The binder in this story covered a mostly helical surface, where small and hydrophobic side chains lay among lysines, an arginine and several acids. That surface belongs to an EthD domain-containing protein from Exidia glandulosa HHB12029, and the binder was a nanobody of 118 residues. Every structure and binding outcome here was computed, and none was measured.

The target: MVPLVKFAIFLKRKEGLSVEAFNKQYAPSSSSHSNFSWSESHAALFKRIPIAQKNLVKYVQYHINAEASAIIGTVMPIVSFDGAAIFYARSQEELLAVFRHPEYLSVVVPDEESFIDRPASQVMVGYEEVKLESVQV

The starting nanobody: QVKLEESGGGLVQAGGSLRLSCAASGSTSGLLVVGWFRQAPGKEREFVADILLDLDKTYYADSVKGRFTIYRDNYKNTVYLQMNSLKPEDTAVYYCNAYDDETDKIYWGQGTQVTVSS

Computed backbone of the complex, before any changes:
């Protein structure tokens, strides 16, 4: 049994973009009048690309909770990223094929460039090993 | 639960124009992304254009930028691809594609043939 490959991409907001503006484009908590549910819109653009449908096992958006971060930050250091996109695939090759695909480059990348500083974003590559899981049936 | 019907394909001379239509029917309230793909003989299906319906935000493959325009009808449920300055290389079967965000499902149309002659 081969564990799933995981890419955790830690995101930095585009240079010159305010935290508020980034949150309007990434987080779903904004009202409808703040223009759009952009976490849904960005995810929809990504999820519906055929190569993503074929190769991704799971796609997760990690949204920063600013109020909780302020509280926790009094106890332990808080990361300086603005969110994370987390991807799972059955192999590194299948996962990389998504990010190299012309459809990803033509659709997802331009959307990301409107609110993400891609060169400042960082990737962790690895796999998960569960050490504790509470089963509630 | 969603049906996509393409129309507007046909034979046109190089430099000409066509407008493709993608009419969606059924349970369409969840549709968020509609787009066009094309497939030439012996080639893989390739992306042409997308529209994000909530924002009217559009995306194009480099090979069609400046020549093709995707847009929707204000009465909704129909998305158009205006194709100008057509080239023989644009010859393909064009497929409509839609993503429903409420059900997380993707739908494809049957395809419409576009043939550009020199």
């Amino acid at each position: 049994m081969v564990p799933l490959v995981k890419f955790a991409i830690f995101l930095k907001r585009k240079e010159g973009l305010s935290v508020e503006a980034f949150n309007k484009q990434y987080a779903p908590s904004s009202s409808s009048h703040s223009n759009f549910s952009w976490s849904e819109s960005h995810a929809a653009l990504f999820k519906r690309i055929p190569i993503a449908q074929k190769n991704l096992v799971k796609y997760v958006q990690y949204h920063i909770n600013a109020e909780a971060s302020a509280i926790i930050g009094t106890v332990m250091p808080i990361v300086s990223f603005d969110g994370a996109a987390i991807f799972y695939a059955r192999s590194q090759e299948e996962l990389l094929a998504v990010f190299r695909h012309p459809e990803y480059l033509s659709v997802v990348v331009p959307d990301e460039e409107s609110f993400i500083d891609r060169p400042a974003s960082q990737v962790m590559v690895g796999y998960e090993e569960v050490k504790l899981e509470s089963v509630q049936v | 639960q969603v049906k996509l019907e393409e129309s507007g394909g046909g034979l046109v001379q190089a430099g000409g124009s066509l407008r493709l239509s993608c009419a969606a029917s059924g349970s369409t309230s969840g549709l968020l992304v509609v787009g066009w793909f094309r497939q030439a003989p012996g080639k893989e299906r390739e992306f042409v254009a997308d529209i994000l319906l909530d924002l009217d935000k559009t995306y194009y493959a480099d090979s069609v930028k400046g020549r093709f325009t995707i847009y929707r009808d204000n009465y909704k449920n129909t998305v158009y691809l205006q194709m100008n300055s057509l080239k023989p290389e644009d010859t393909a079967v064009y497929y409509c594609n839609a993503y429903d965000d409420e059900t997380d499902k993707i739908y494809w149309g049957q395809g419409t043939q576009v043939t550009v002659s020199s």

Positions are numbered sequentially along each chain, not by an antibody scheme. Each variant was built on the best design so far, the template, and compared with it.

The first mutation was L to E at position 32, in CDR1, where the leucine rested on the target's A44. It made for a worse predicted binder. No reliable pose emerged, but a charged side chain was probably a poor partner for alanine's methyl group.

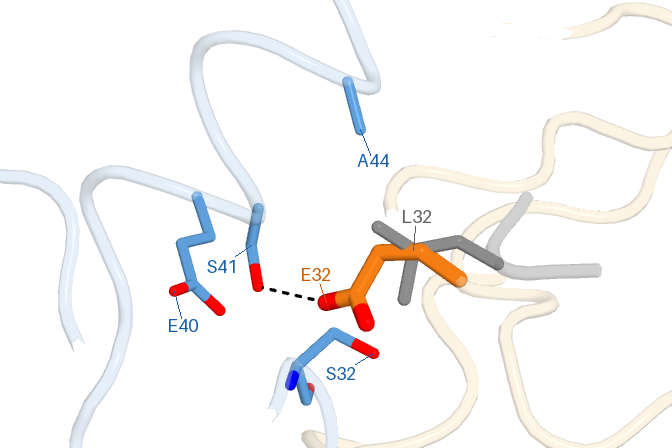
L to E at position 32 near target E40, S41 and A44, with the old side chain gray, the new one orange and target residues blue. Each close-up shows one of several predicted models, with close polar atoms joined by dashes; only those that persist from model to model count as bonds in the text.

Next came K to T at position 57 and Y to F at position 59, in CDR2. The lysine had a salt bridge to target D111, while the tyrosine hydrogen-bonded to D111 and lay against L45, V107 and P110. The predicted effect on binding was negative, and the pose was uncertain. Losing both the charge and the hydroxyl plausibly left D111 without a partner, though neither mutation could be blamed alone.

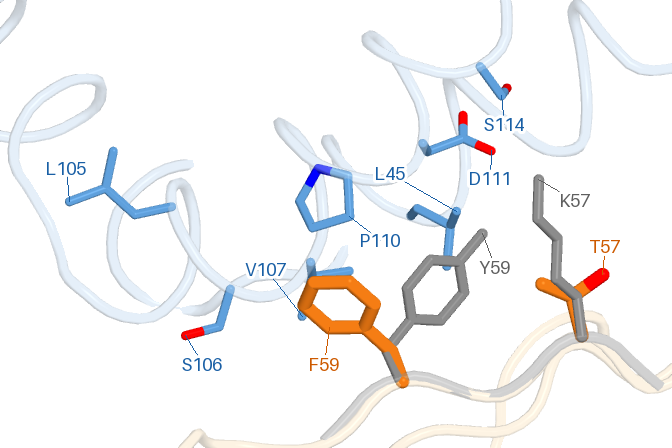
The mutations at 57 and 59, laid onto the template's pose, near target L45, V107 and D111.

V to D at position 33 replaced a CDR1 valine that sat against target A44 and L45. Modelled binding dropped, with no dependable pose. Burying a carboxylate on a hydrophobic patch would strip away its water and offer little in return.

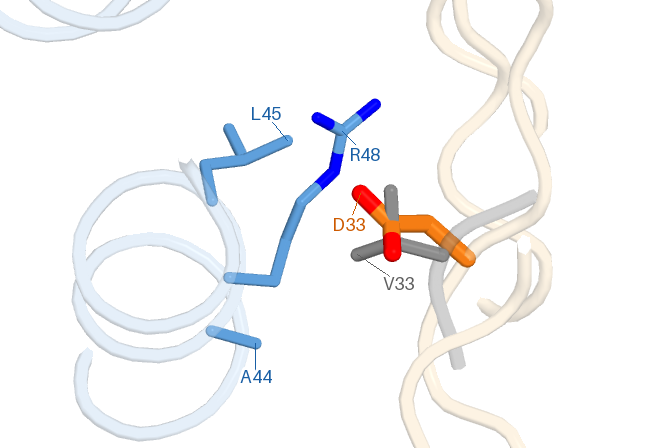
V to D at position 33, laid onto the template's pose, near target A44, L45 and R48.

L to Q at position 32 revisited the leucine on target A44. This variant was expected to come out behind the template, and it had no convincing pose. Since glutamine is neutral, the trouble here seemed to extend beyond charge to the loss of a hydrophobic side chain.

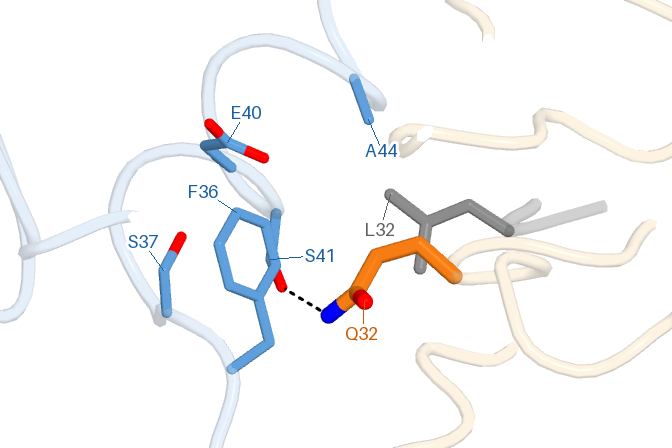
L to Q at position 32 near target F36, E40 and A44.

L to I at position 52 altered a CDR2 leucine that touched target S41. The computed call was a loss, and the pose was unresolved. Isoleucine is similarly greasy but branches closer to the backbone, so shape may have mattered.

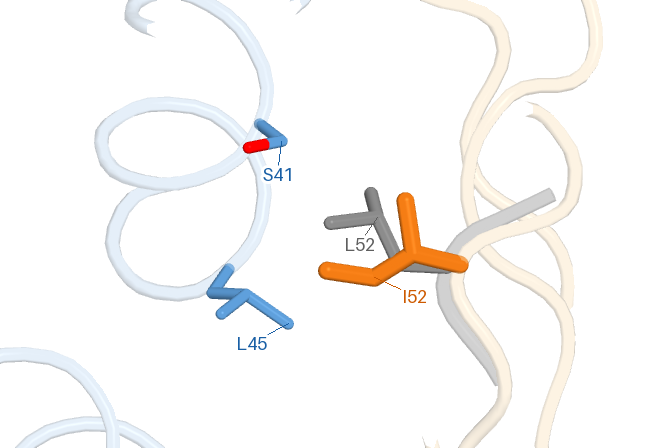
L to I at position 52 near target S41 and L45.

In CDR3, D to R at position 104 was paired with I to N at position 106. The aspartate had a salt bridge to target K47, and the isoleucine leaned on R48 and Q53. In the model, the binder appeared to hold less tightly, without a settled pose. Placing arginine opposite a lysine was a likely cost, though the asparagine may have contributed.

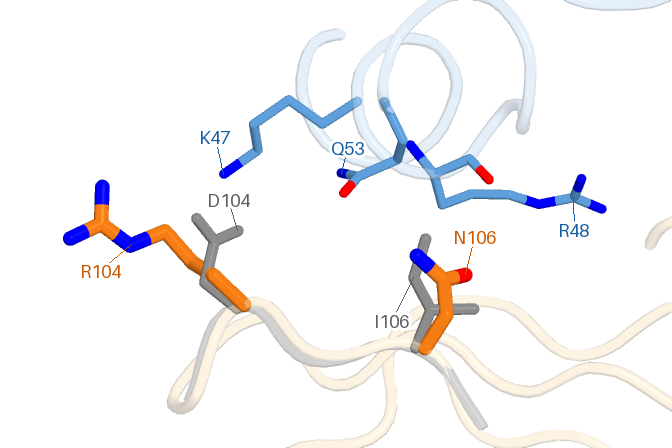
The mutations at 104 and 106, laid onto the template's pose, near target K47, R48 and Q53.

K to N at position 57 and I to Q at position 106 changed the lysine paired with target D111 and the isoleucine against R48 and Q53. Together they left predicted binding about unchanged. The asparagine made no lasting contact, while the glutamine kept the packing and added hydrogen bonds to Q53 and the backbone of R48. A gain may have offset a loss, or both may have mattered little. The template stayed.

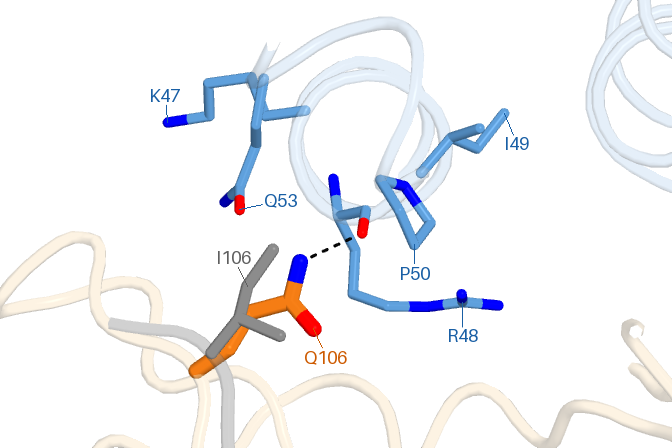
I to Q at position 106 near target R48, P50 and Q53.

D to N at position 101 concerned a CDR3 aspartate lying close to the target's E40. The predicted effect was positive. The asparagine only grazed E40 and A44, so the benefit probably came from removing repulsion between acids, even though binder D50 now sat near target E103. This variant became the template.

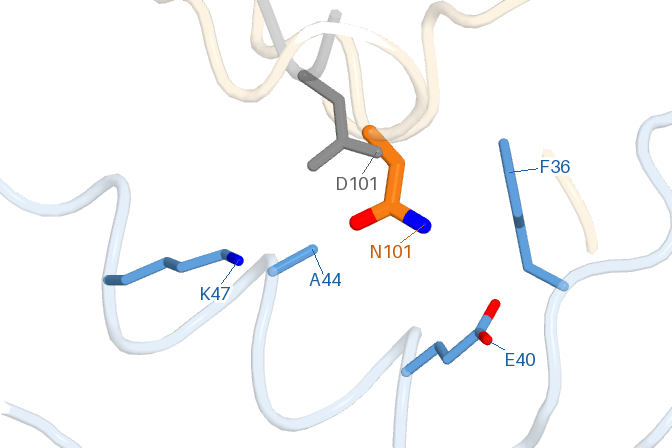
D to N at position 101 near target E40, A44 and K47.

Next door, E to D at position 102 shortened a side chain with no persistent target contact. Modelled binding held steady. The aspartate also stayed clear of the target, which likely explained the indifference. A hydrogen bond appeared between binder D54 and target S34, but the mutation was not kept.

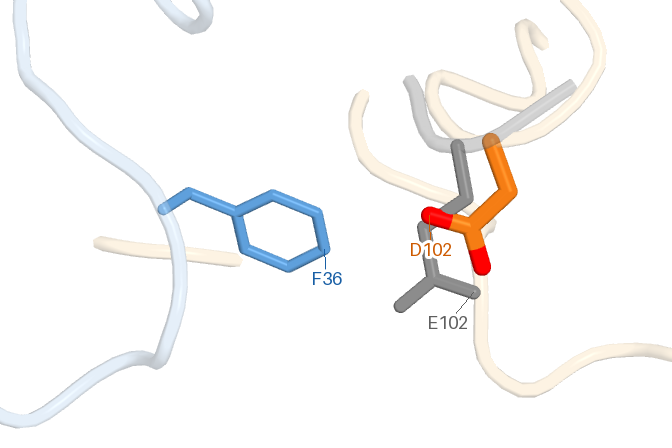
E to D at position 102 near target F36.

L to I at position 52 returned alongside D to Y at position 104. In this template the leucine touched target S41 and L45, and the aspartate still paired with K47. The variant was expected to fall far behind, and no trustworthy pose was found. The isoleucine had already scored poorly alone, and giving up the salt bridge may have compounded the damage.

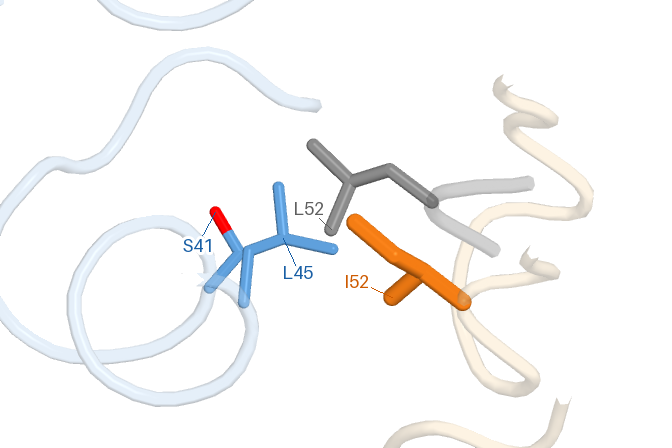
L to I at position 52 near target S41 and L45.

V to E at position 33 came with N to L at position 101, replacing the valine on target A44 and L45 and the asparagine that brushed E40 and A44. The computed call was a large loss, with no clear pose. An acid on the hydrophobic patch was again the natural suspect, although the leucine's share was unknown.

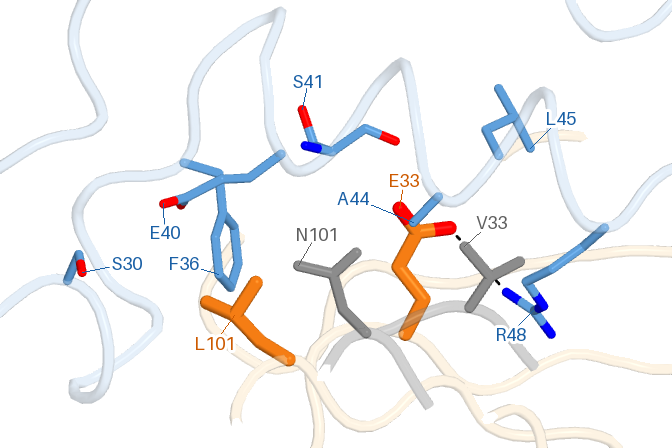
The mutations at 33 and 101 near target E40, A44 and L45.

N to D at position 97 changed a residue at the base of CDR3 that hydrogen-bonded to target R48. With it, the modelled binder appeared to hold more tightly. The hydrogen bond became a salt bridge, while binder Y99 lost its packing on target K47. Aspartate has almost the shape of asparagine, so it probably added attraction without needing more room. The mutation joined N101 in the template.

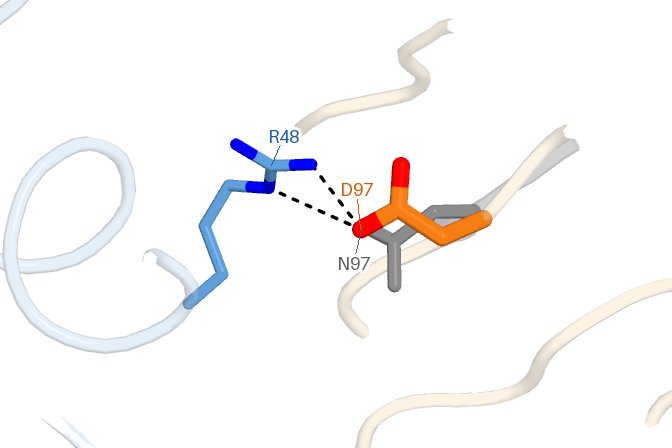
N to D at position 97 beside target R48.

K to R at position 57 exchanged the lysine paired with target D111 for another positive residue. This made for a worse predicted binder. The salt bridge survived, and binder D50 and Y99 even gained packing on target R48 and K47, respectively, so the contacts did not explain the result.

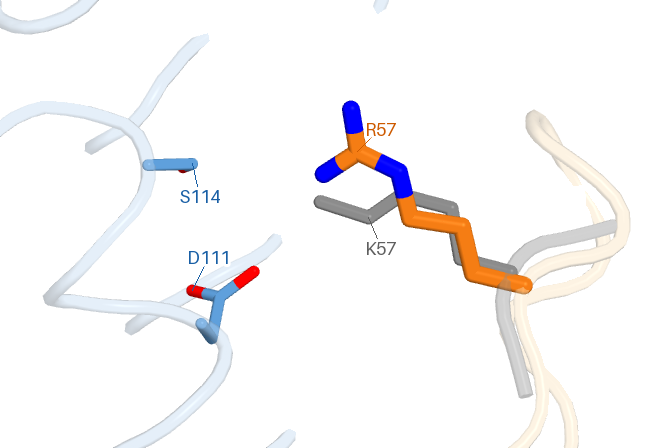
K to R at position 57 near target D111 and S114.

G to S at position 30 added a side chain at a CDR1 site with no regular target contact. The predicted effect was neutral. The serine found no steady partner either, which probably accounted for the tie. Elsewhere, binder L32 and Y99 picked up packing and F47 lost some. The template kept its glycine.

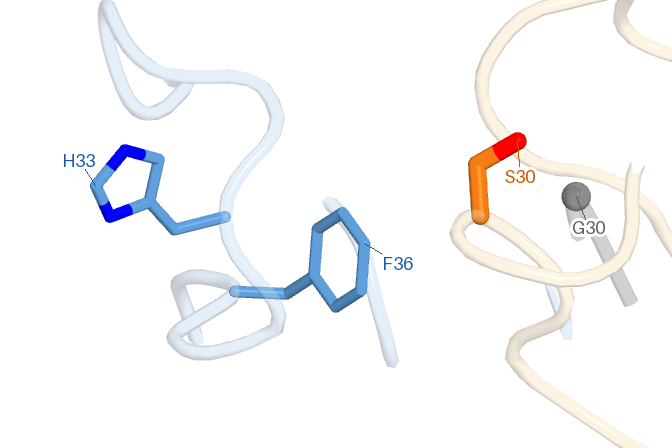
G to S at position 30 near target H33 and F36.

Y to W at position 59 enlarged the ring that lay on target L45, V107 and P110 and hydrogen-bonded to D111. Modelled binding fell. Tryptophan kept L45 and V107 and hydrogen-bonded to the V107 backbone, but lost P110 and D111. Tyrosine's ring and hydroxyl seemed better suited to serving the hydrophobic patch and the acid at once.

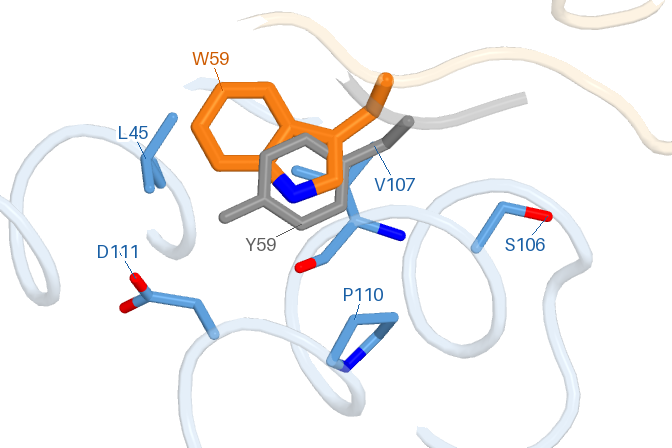
Y to W at position 59 near target L45, V107, P110 and D111.

D to T at position 97 replaced the aspartate bridging to target R48. The variant was expected to land far behind the template, and it lacked a credible pose. Threonine is uncharged and branches early, so it could probably reproduce neither the salt bridge nor asparagine's earlier hydrogen bond.

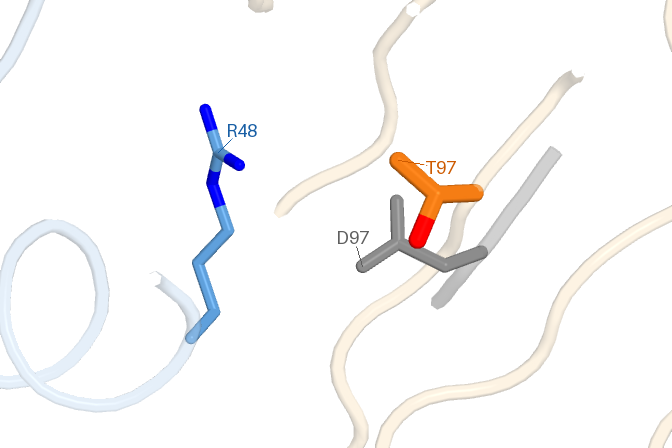
D to T at position 97 beside target R48.

L to E at position 32 was then combined with N to D at position 101. The leucine packed against target F36 and A44, which the asparagine only skimmed. The computed call was a large loss. The glutamate kept A44 but lost F36, and the aspartate had no stable contact. Both residues had been disfavored in separate comparisons, and adding acids near target E40 was a plausible cause.

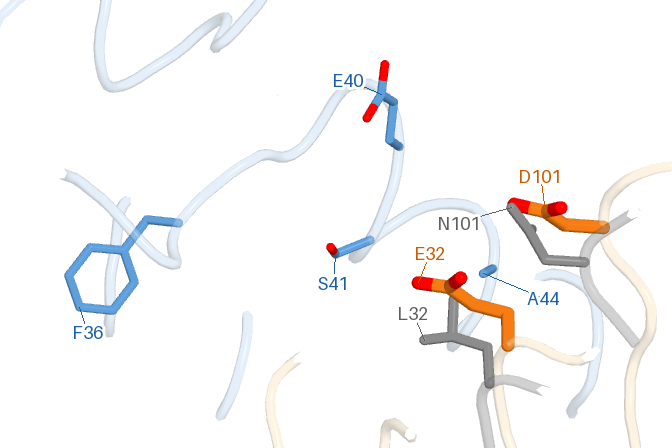
The mutations at 32 and 101 near target F36, E40 and A44.

V to F at position 33 arrived with N to K at position 101. The valine touched target A44, L45 and R48, and the asparagine lightly met F36 and A44. In the model, the binder appeared to hold more tightly, and both mutations were kept. The phenylalanine retained the valine's partners and added S41, while the lysine just reached target Y26 and E40.

The pose also shifted. Binder L32 moved from target A44 to E40, and in the framework, binder E44 formed a salt bridge with target K54, F47 traded S106 for I49, and F37 left E103. Fuller coverage of the patch and a friendlier charge near E40 could both have helped, but no variant separated them.

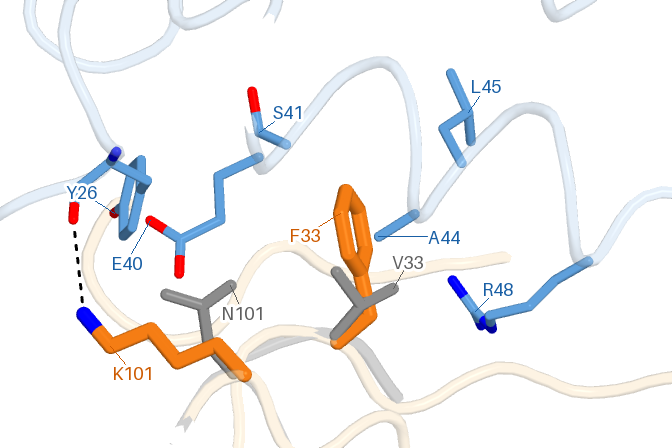
The mutations at 33 and 101 near target Y26, E40, S41, A44 and L45, with the old binder laid onto the new pose.

That variant was the best overall, carrying F33, D97 and K101. It was predicted to bind far better than the starting nanobody, with moderate confidence in its interface.

The final design: QVKLEESGGGLVQAGGSLRLSCAASGSTSGLLFVGWFRQAPGKEREFVADILLDLDKTYYADSVKGRFTIYRDNYKNTVYLQMNSLKPEDTAVYYCDAYDKETDKIYWGQGTQVTVSS

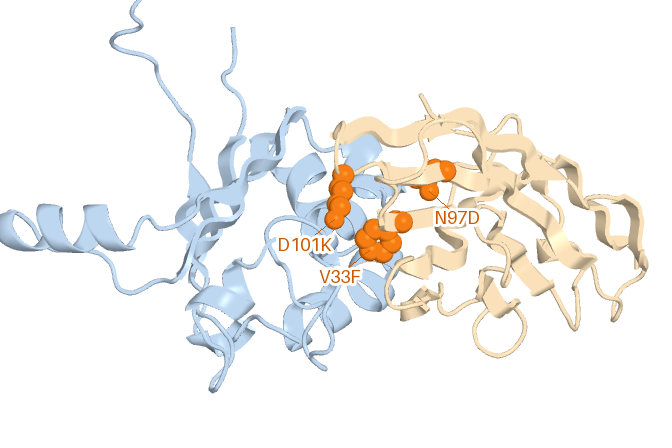
The final complex, with the target pale blue, the binder pale orange and side chains that differ from the start as orange spheres.

For this target, the predictions favored hydrophobic cover over S41, A44 and L45, supplied by binder F33 and L52, with leucine alongside at position 32. They favored acids facing the target's basic residues: binder D97 and D50 against R48, and D104 against K47, with Y99 lying across both. Toward target V107 and D111, they preferred tyrosine at binder position 59 and lysine over arginine at 57. The framework contributed too, through F37, F47 and E44, though these were never varied.

The predictions argued against acids at binder positions 32, 33 and 101, which faced the hydrophobic patch or target E40. Position 101 did better with asparagine, or with lysine in the company of F33. Glutamine at 32, isoleucine at 52, tryptophan at 59 and threonine at 97 were also disfavored, as were both variants that gave up D104. The changes tried at 30 and 102, which made no steady contact with the target, had little predicted effect.